# Side-chain changes in a nanobody directed at a Chloroflexota FHA domain

A tyrosine set between two prolines marks the site examined here, a patch of loops and strands on an FHA domain-containing protein from Chloroflexota. All structures and outcomes came from a prediction model, not from experiment, and real binding may differ.

Target sequence: MAHMEEISPMPLNHKPAHLVVLASGQSIPLDAPPMTVGRRDDTQIVPYPDINFNDRSVGRRHAIIDKQEGYTIEDLNTPNGTRLNSVLLTPKQKYPLHDGDILKFGAVQVRFEHEL

Starting nanobody: QVKLEESGGGLVQAGRSLRLSCAASEHIGSLRAMGWFRQAPGKERESVAVIRIKNGRTSYADSVKGRFTISRDNAKKTLYLQMNSLKPEDTAVYYCAANRRGKFEFSSWGQGTQVTVSS

In silico complex, binder last:
Amino acid sequence: MAHMEEISPMPLNHKPAHLVVLASGQSIPLDAPPMTVGRRDDTQIVPYPDINFNDRSVGRRHAIIDKQEGYTIEDLNTPNGTRLNSVLLTPKQKYPLHDGDILKFGAVQVRFEHEL
Amino acid sequence: QVKLEESGGGLVQAGRSLRLSCAASEHIGSLRAMGWFRQAPGKERESVAVIRIKNGRTSYADSVKGRFTISRDNAKKTLYLQMNSLKPEDTAVYYCAANRRGKFEFSSWGQGTQVTVSS
């Protein structure tokens, strides 16, 4: 079912990946990369993060998930860091994401899921 | 930087409606988000409503949910805020702002338009 009529210009595409929060099972679609990850701060005049974790271990400006040919994760030099499959990421460096990867933003764990 | 210019502010009686407009100097399709913020005298500026440009997803401050609606018209390069059931506590200077993709900050701001809600 791909094809689009005159009012639906979207071609048949790969579905967006998701993050599944391990503690709650919440699924968060990665539908508008590049997407910001962080903890919402109503005292600042910045946009809310695209992916909000209400956990004090998550920085207000924690990470960016982007998509080029594939998805990538970049830690923004946060106090508690970002782990990919238990490995602490070097800040400001982009790492590829693959289906089943486990990300940890501070204490918040999610699974990256991407059905290709 | 995109230039933003608000209009539509004024004095309005509580319970009534008002629509704000924000004209952008360039096409808004490349922006990550646009939003409305407000600042009452003696208070910090606060977010009111934000729209993600790519997918149209909106978010609202709890104090305005159900009463305010953010929208845009890409062809007219214009952002709107429909404000229904206005209350005296909605009195503030309202600012339009724009944010580029992959950035946390709104970096472009209008001059603001005064909204005063009388009881």

Residues are numbered sequentially along each chain, not by an antibody scheme. At each step, a script changed the best binder so far, the incumbent, and the variant was compared with it.

## CDR1 and the acidic edge

Step 1 was R32Q. The binder's R32 had formed a salt bridge with target D50 and hydrogen bonds to target T36 and the Y48 backbone. The change was notable for a large predicted improvement in binding and was carried forward. Q32 hydrogen-bonded to target D50 and the A32 backbone. The pose shifted: binder V50 met target Y48 and binder K54 reached target D31, while binder N99 and F106 lost contact with target P47. The shorter amide may have allowed a better overall seating.

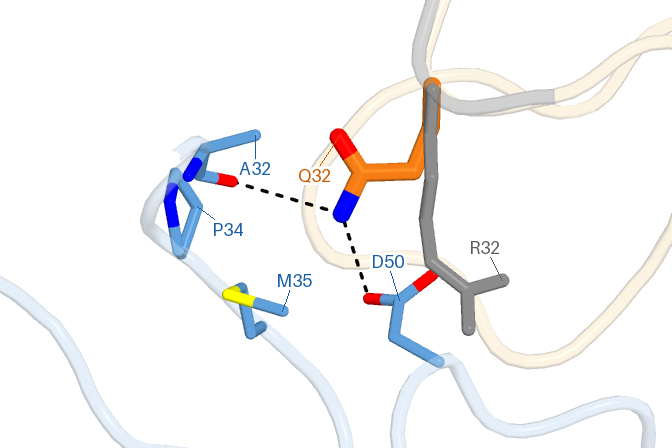
R32Q near target A32, P34, M35 and D50, with the old binder overlaid on the new pose (old side chain gray, new orange, target blue). Here and below, any dashes link polar atoms that lie close in one sampled model; the description keeps to bonds found in a majority of the models.

## CDR2 and the CDR3 contact surface

Step 2 combined R57I and E105R. R57 had rested on target P29, while E105 touched target V46 and paired with R61. In the incumbent, these changes shifted predicted binding sharply downward. No reliable pose emerged. An arginine facing target R61 could be repelled, but neither change was tested alone.

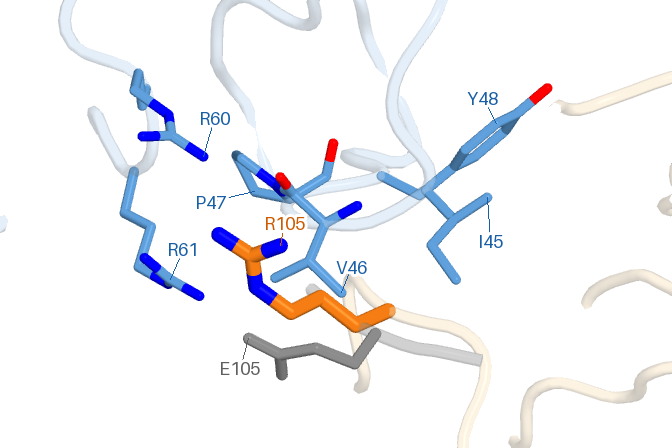
E105R overlaid on the incumbent's pose, near target V46 and R61.

Step 3 made the change R101Y, at a residue lying against target P34. The predicted outcome was a steep decline. Y101 only grazed P34, the pose moved, and binder Q32 and K54 lost backbone hydrogen bonds to target A32 and D31, respectively. A bulky, rigid ring may have fitted poorly here.

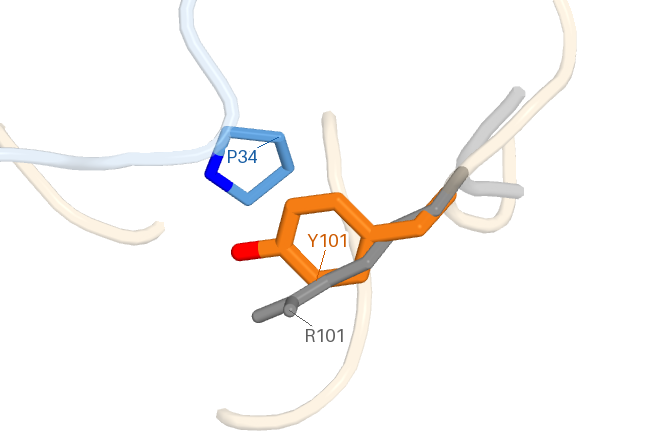
R101Y beside target P34, with the old binder overlaid on the new pose.

Step 4 paired R52L with F104I. R52 had bonded to target D31 and the D50 backbone. F104 had nestled among target T36, V37, P47, P49, R61 and L76, its backbone hydrogen-bonded to that of target Y48. The computed verdict was strongly destabilizing for binding. The model could not place the variant with confidence, and either loss might have contributed.

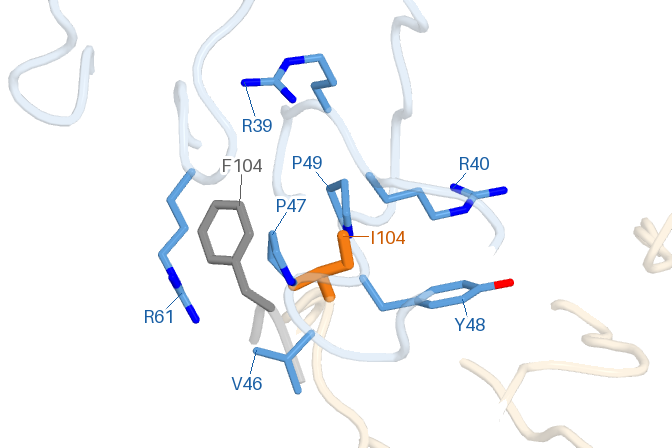
F104I overlaid on the incumbent's pose, near target P47, Y48, P49 and R61.

Step 5 tested F104I alone in the same pocket. It was informative because it severely impaired predicted binding. Again no dependable pose was found, so this change could have accounted for the preceding result. A short, branched side chain probably could not fill the space occupied by the flat ring.

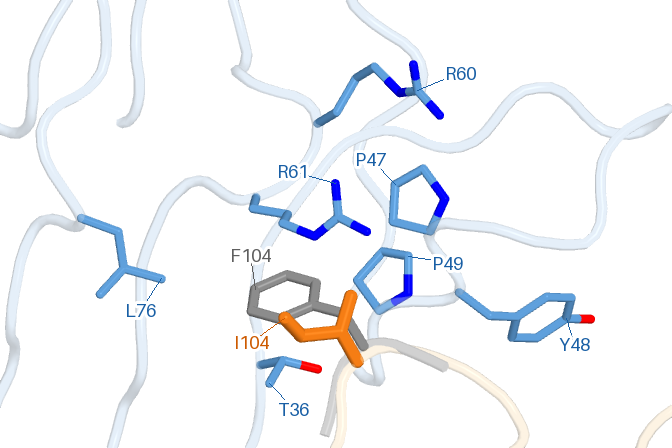
F104I overlaid on the incumbent's pose, near target T36, P47, P49 and L76.

Step 6 introduced N99R, where the asparagine had only brushed target Y48 and D50. Placed in the incumbent, it shifted predicted binding favorably and was retained. R99 formed a salt bridge with target D50 and a hydrogen bond to the Y48 backbone. Its reach and charge apparently supplied interactions like those the starting binder had made from position 32.

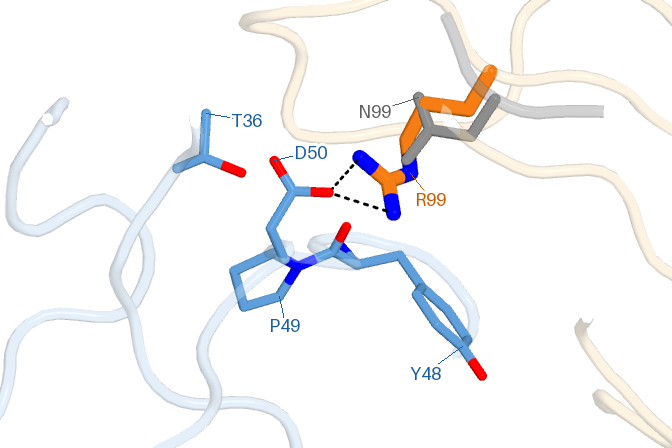
N99R with target T36, Y48, P49 and D50.

In step 7, the binder received R52D, at an arginine that now only skimmed target M35 and D50. The result was a large decline in modelled binding. D52 held no lasting target contact, and binder Q32 lost a hydrogen bond to the target P34 backbone. Repulsion from target D31 and D50 was a plausible cause.

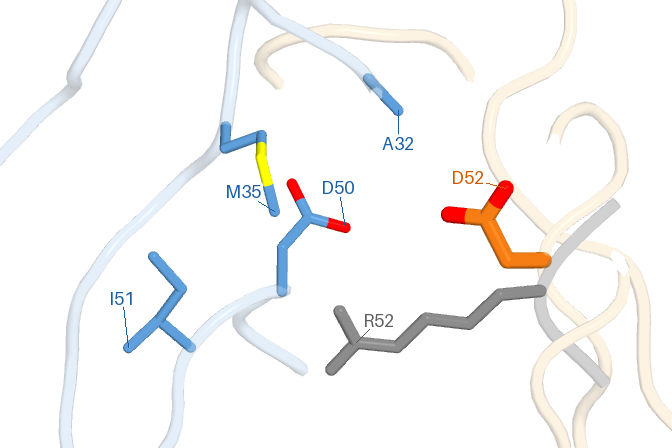
R52D with target A32, M35, D50 and I51.

Step 8 was F104V, replacing the ring held between target P47, P49, L76 and their neighbors. It was predicted to be strongly destabilizing for binding. No trustworthy pose resulted. Valine, smaller still than isoleucine, presumably left much of the pocket empty.

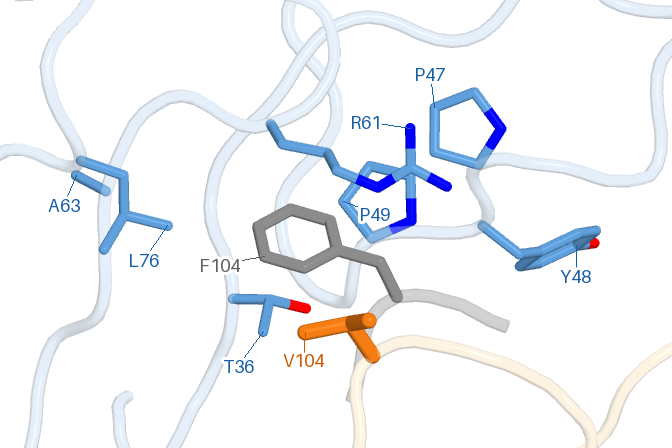
F104V overlaid on the incumbent's pose, near target T36, P47, P49 and L76.

Step 9 combined R99T and F104Y, altering the arginine bonded to target D50 and Y48 and the phenylalanine in the pocket. The pair merited attention because it greatly weakened predicted binding. The binder's placement became uncertain. Threonine could not keep the salt bridge, and tyrosine's hydroxyl might have crowded the pocket, but these effects were not separated.

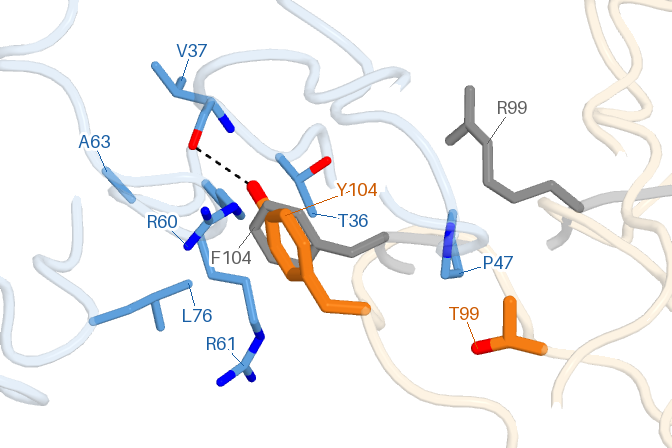
F104Y, made with R99T, near target T36, V37, P47, R61 and L76.

## The rim from target D31 to P34

Step 10 was Q32M. The glutamine had hydrogen-bonded to target D50 and the backbones of target A32 and P34. In the incumbent, methionine moved predicted binding far in the unfavorable direction. M32 touched target A32, M35 and D50 but made none of those bonds, suggesting that similar bulk could not replace a hydrogen-bonding group.

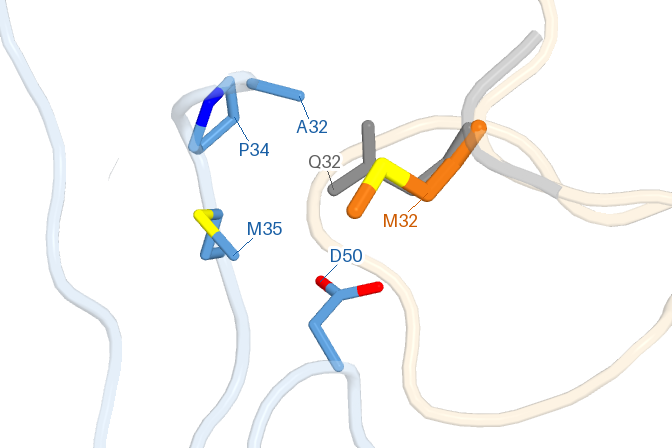
Q32M with target A32, P34, M35 and D50.

Step 11 made two changes, R100Y and R101P. R100 had lacked any consistent target contact, and R101 had lain against target P34. The predicted outcome was an improvement, and both were carried forward. Y100 also stayed off the target and P101 still met P34, so the contacts did not explain the gain. Proline may have stiffened CDR3 usefully, although neither change was isolated.

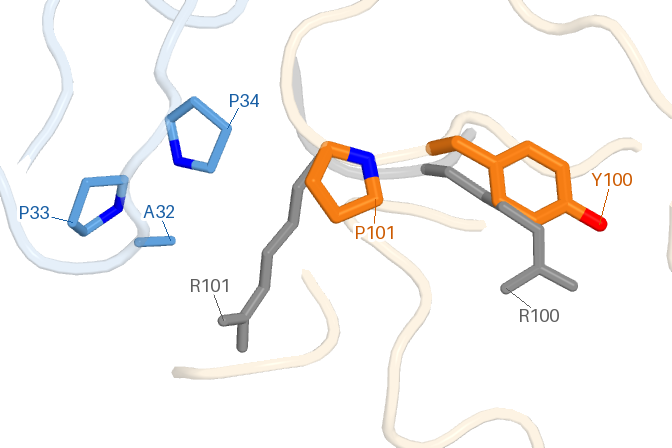
R101P, made with R100Y, near target A32, P33 and P34.

Step 12 was N55I, at an asparagine that touched and hydrogen-bonded to target D31. The computed verdict was roughly neutral for binding, and the incumbent stood. I55 kept the contact without the bond. Binder R52 gained contact with target D50, while binder K54 lost target A32. The hydrogen bond appeared dispensable.

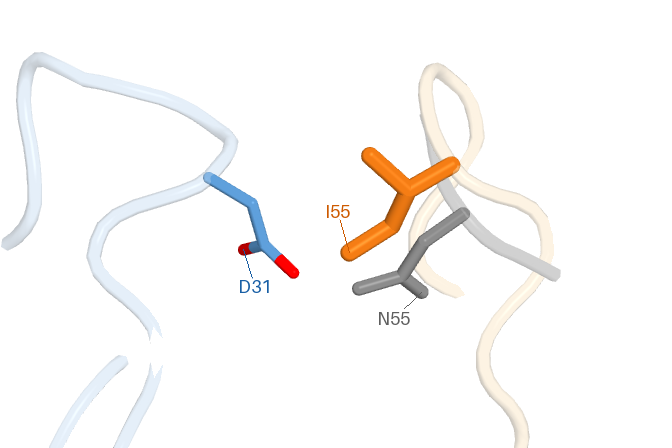
N55I beside target D31.

## Around target D50

Step 13 paired R52S with R99P. R52 had bonded to the target D50 backbone, and R99 to that residue's side chain and the target Y48 backbone. The pair was instructive because it badly impaired predicted binding. No pose could be assigned confidently. Two positive charges were removed near D50 and proline may have distorted CDR3, leaving the individual contributions unknown.

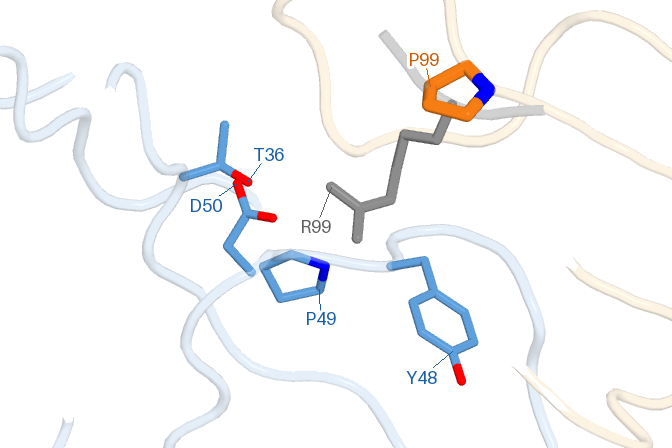
R99P overlaid on the incumbent's pose, near target Y48 and D50.

Step 14 was R52K, at the arginine bonded to the target D50 backbone. It left predicted binding about where it was and was not adopted. K52 made the same hydrogen bond, suggesting that either long, positive side chain could serve.

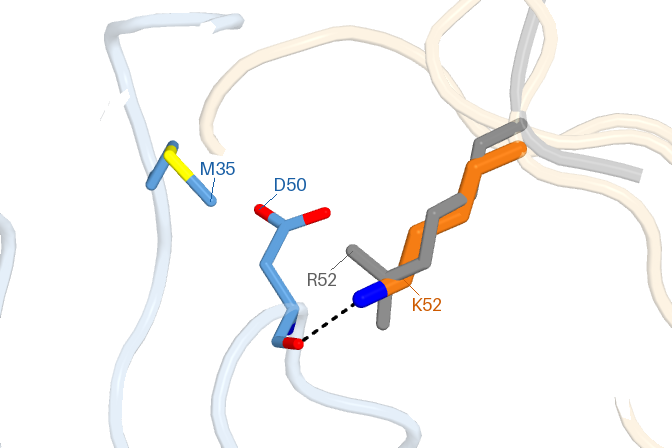
R52K with target M35 and D50.

## The pocket and its border

Step 15 made the change F104L, in the pocket lined by target T36, V37, P47, P49, R61 and L76. The outcome was a large fall in predicted binding. As with isoleucine and valine, no credible pose emerged. Hydrophobicity alone seemed insufficient without the ring's size and flat shape.

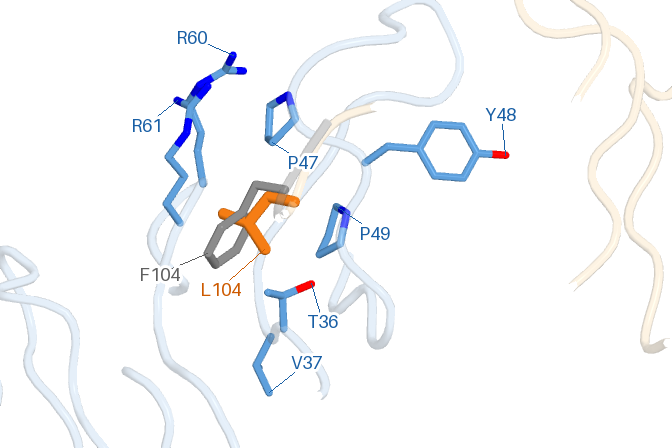
F104L overlaid on the incumbent's pose, near target T36, V37, P47, P49 and R61.

Step 16 was E105N. The glutamate had touched target V46 and formed a salt bridge with R61. The change was computed to be about neutral for binding and was not kept. N105 hydrogen-bonded to target R61, so a neutral polar partner apparently sufficed.

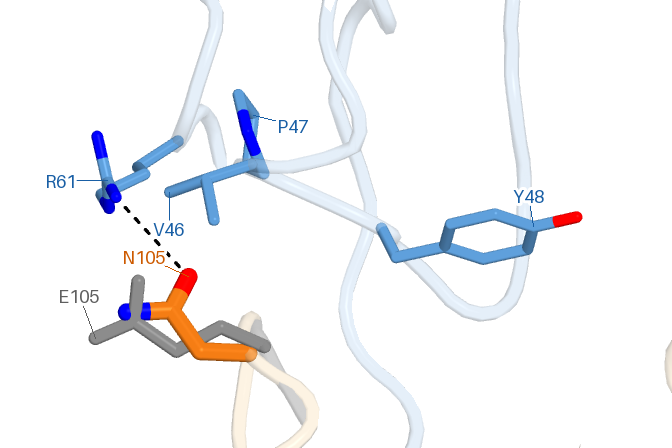
E105N with target V46, P47, Y48 and R61.

Step 17 combined Q32R and K103Y. Q32 had bonded to target D50 and the A32 and P34 backbones, and the K103 backbone to target T36. The pair was of interest because it reduced predicted binding. R32 kept the backbone bonds and formed a salt bridge with D50, whereas Y103 only grazed target T36 and Y48. At target D31, binder K54 gained a hydrogen bond and binder N55 lost one. Losing the T36 bond or crowding D50 with another arginine might have been responsible, but the changes were not separated.

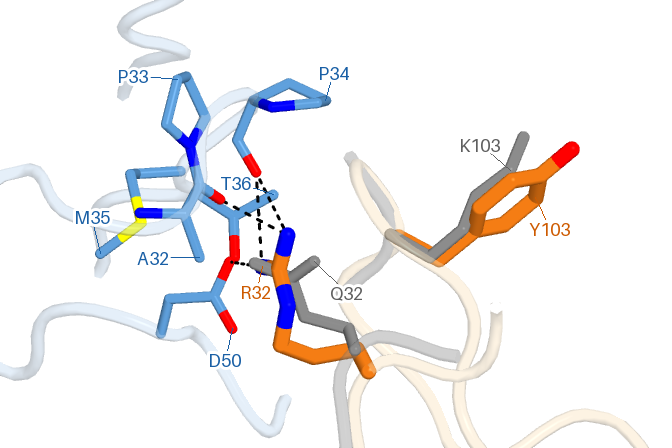
Q32R and K103Y with target A32, P34, T36 and D50.

## The whole interface

The best design was the incumbent from step 11, carrying R32Q, N99R, R100Y and R101P. Its predicted binding was far better than that of the start, and its interface was modelled with confidence.

Final nanobody: QVKLEESGGGLVQAGRSLRLSCAASEHIGSLQAMGWFRQAPGKERESVAVIRIKNGRTSYADSVKGRFTISRDNAKKTLYLQMNSLKPEDTAVYYCAARYPGKFEFSSWGQGTQVTVSS

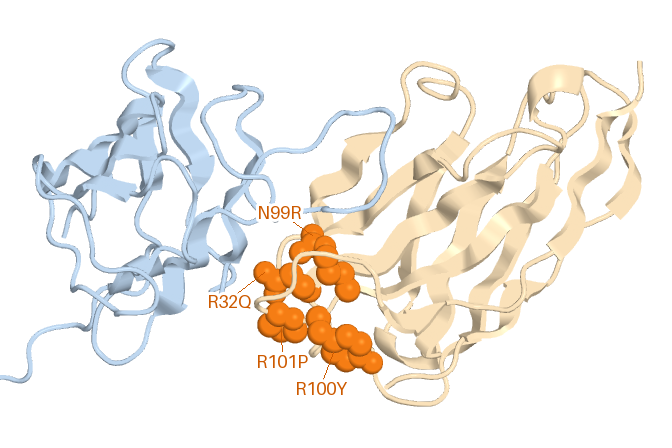
The final complex, with the target pale blue, the binder pale orange and side chains differing from the start as orange spheres.

The predictions favored phenylalanine at binder position 104, filling the pocket beside target P47, P49 and L76. Around target D50, they favored glutamine at binder position 32, arginine at 99, and arginine or lysine at 52. Binder Y100 and P101 were favored as a pair, with the proline against target P34. Position 105 accepted glutamate or asparagine opposite target R61, and position 55 accepted asparagine or isoleucine. Binder F37, R45 and W109 against target I45, and binder V50 and F106 against target Y48, completed the modelled interface but were never varied.

The predictions disfavored aliphatic replacements at binder position 104, methionine at 32, aspartate at 52 and tyrosine at 101. Removing R99 or placing arginine at 105 also looked risky, although each was tested only alongside another change.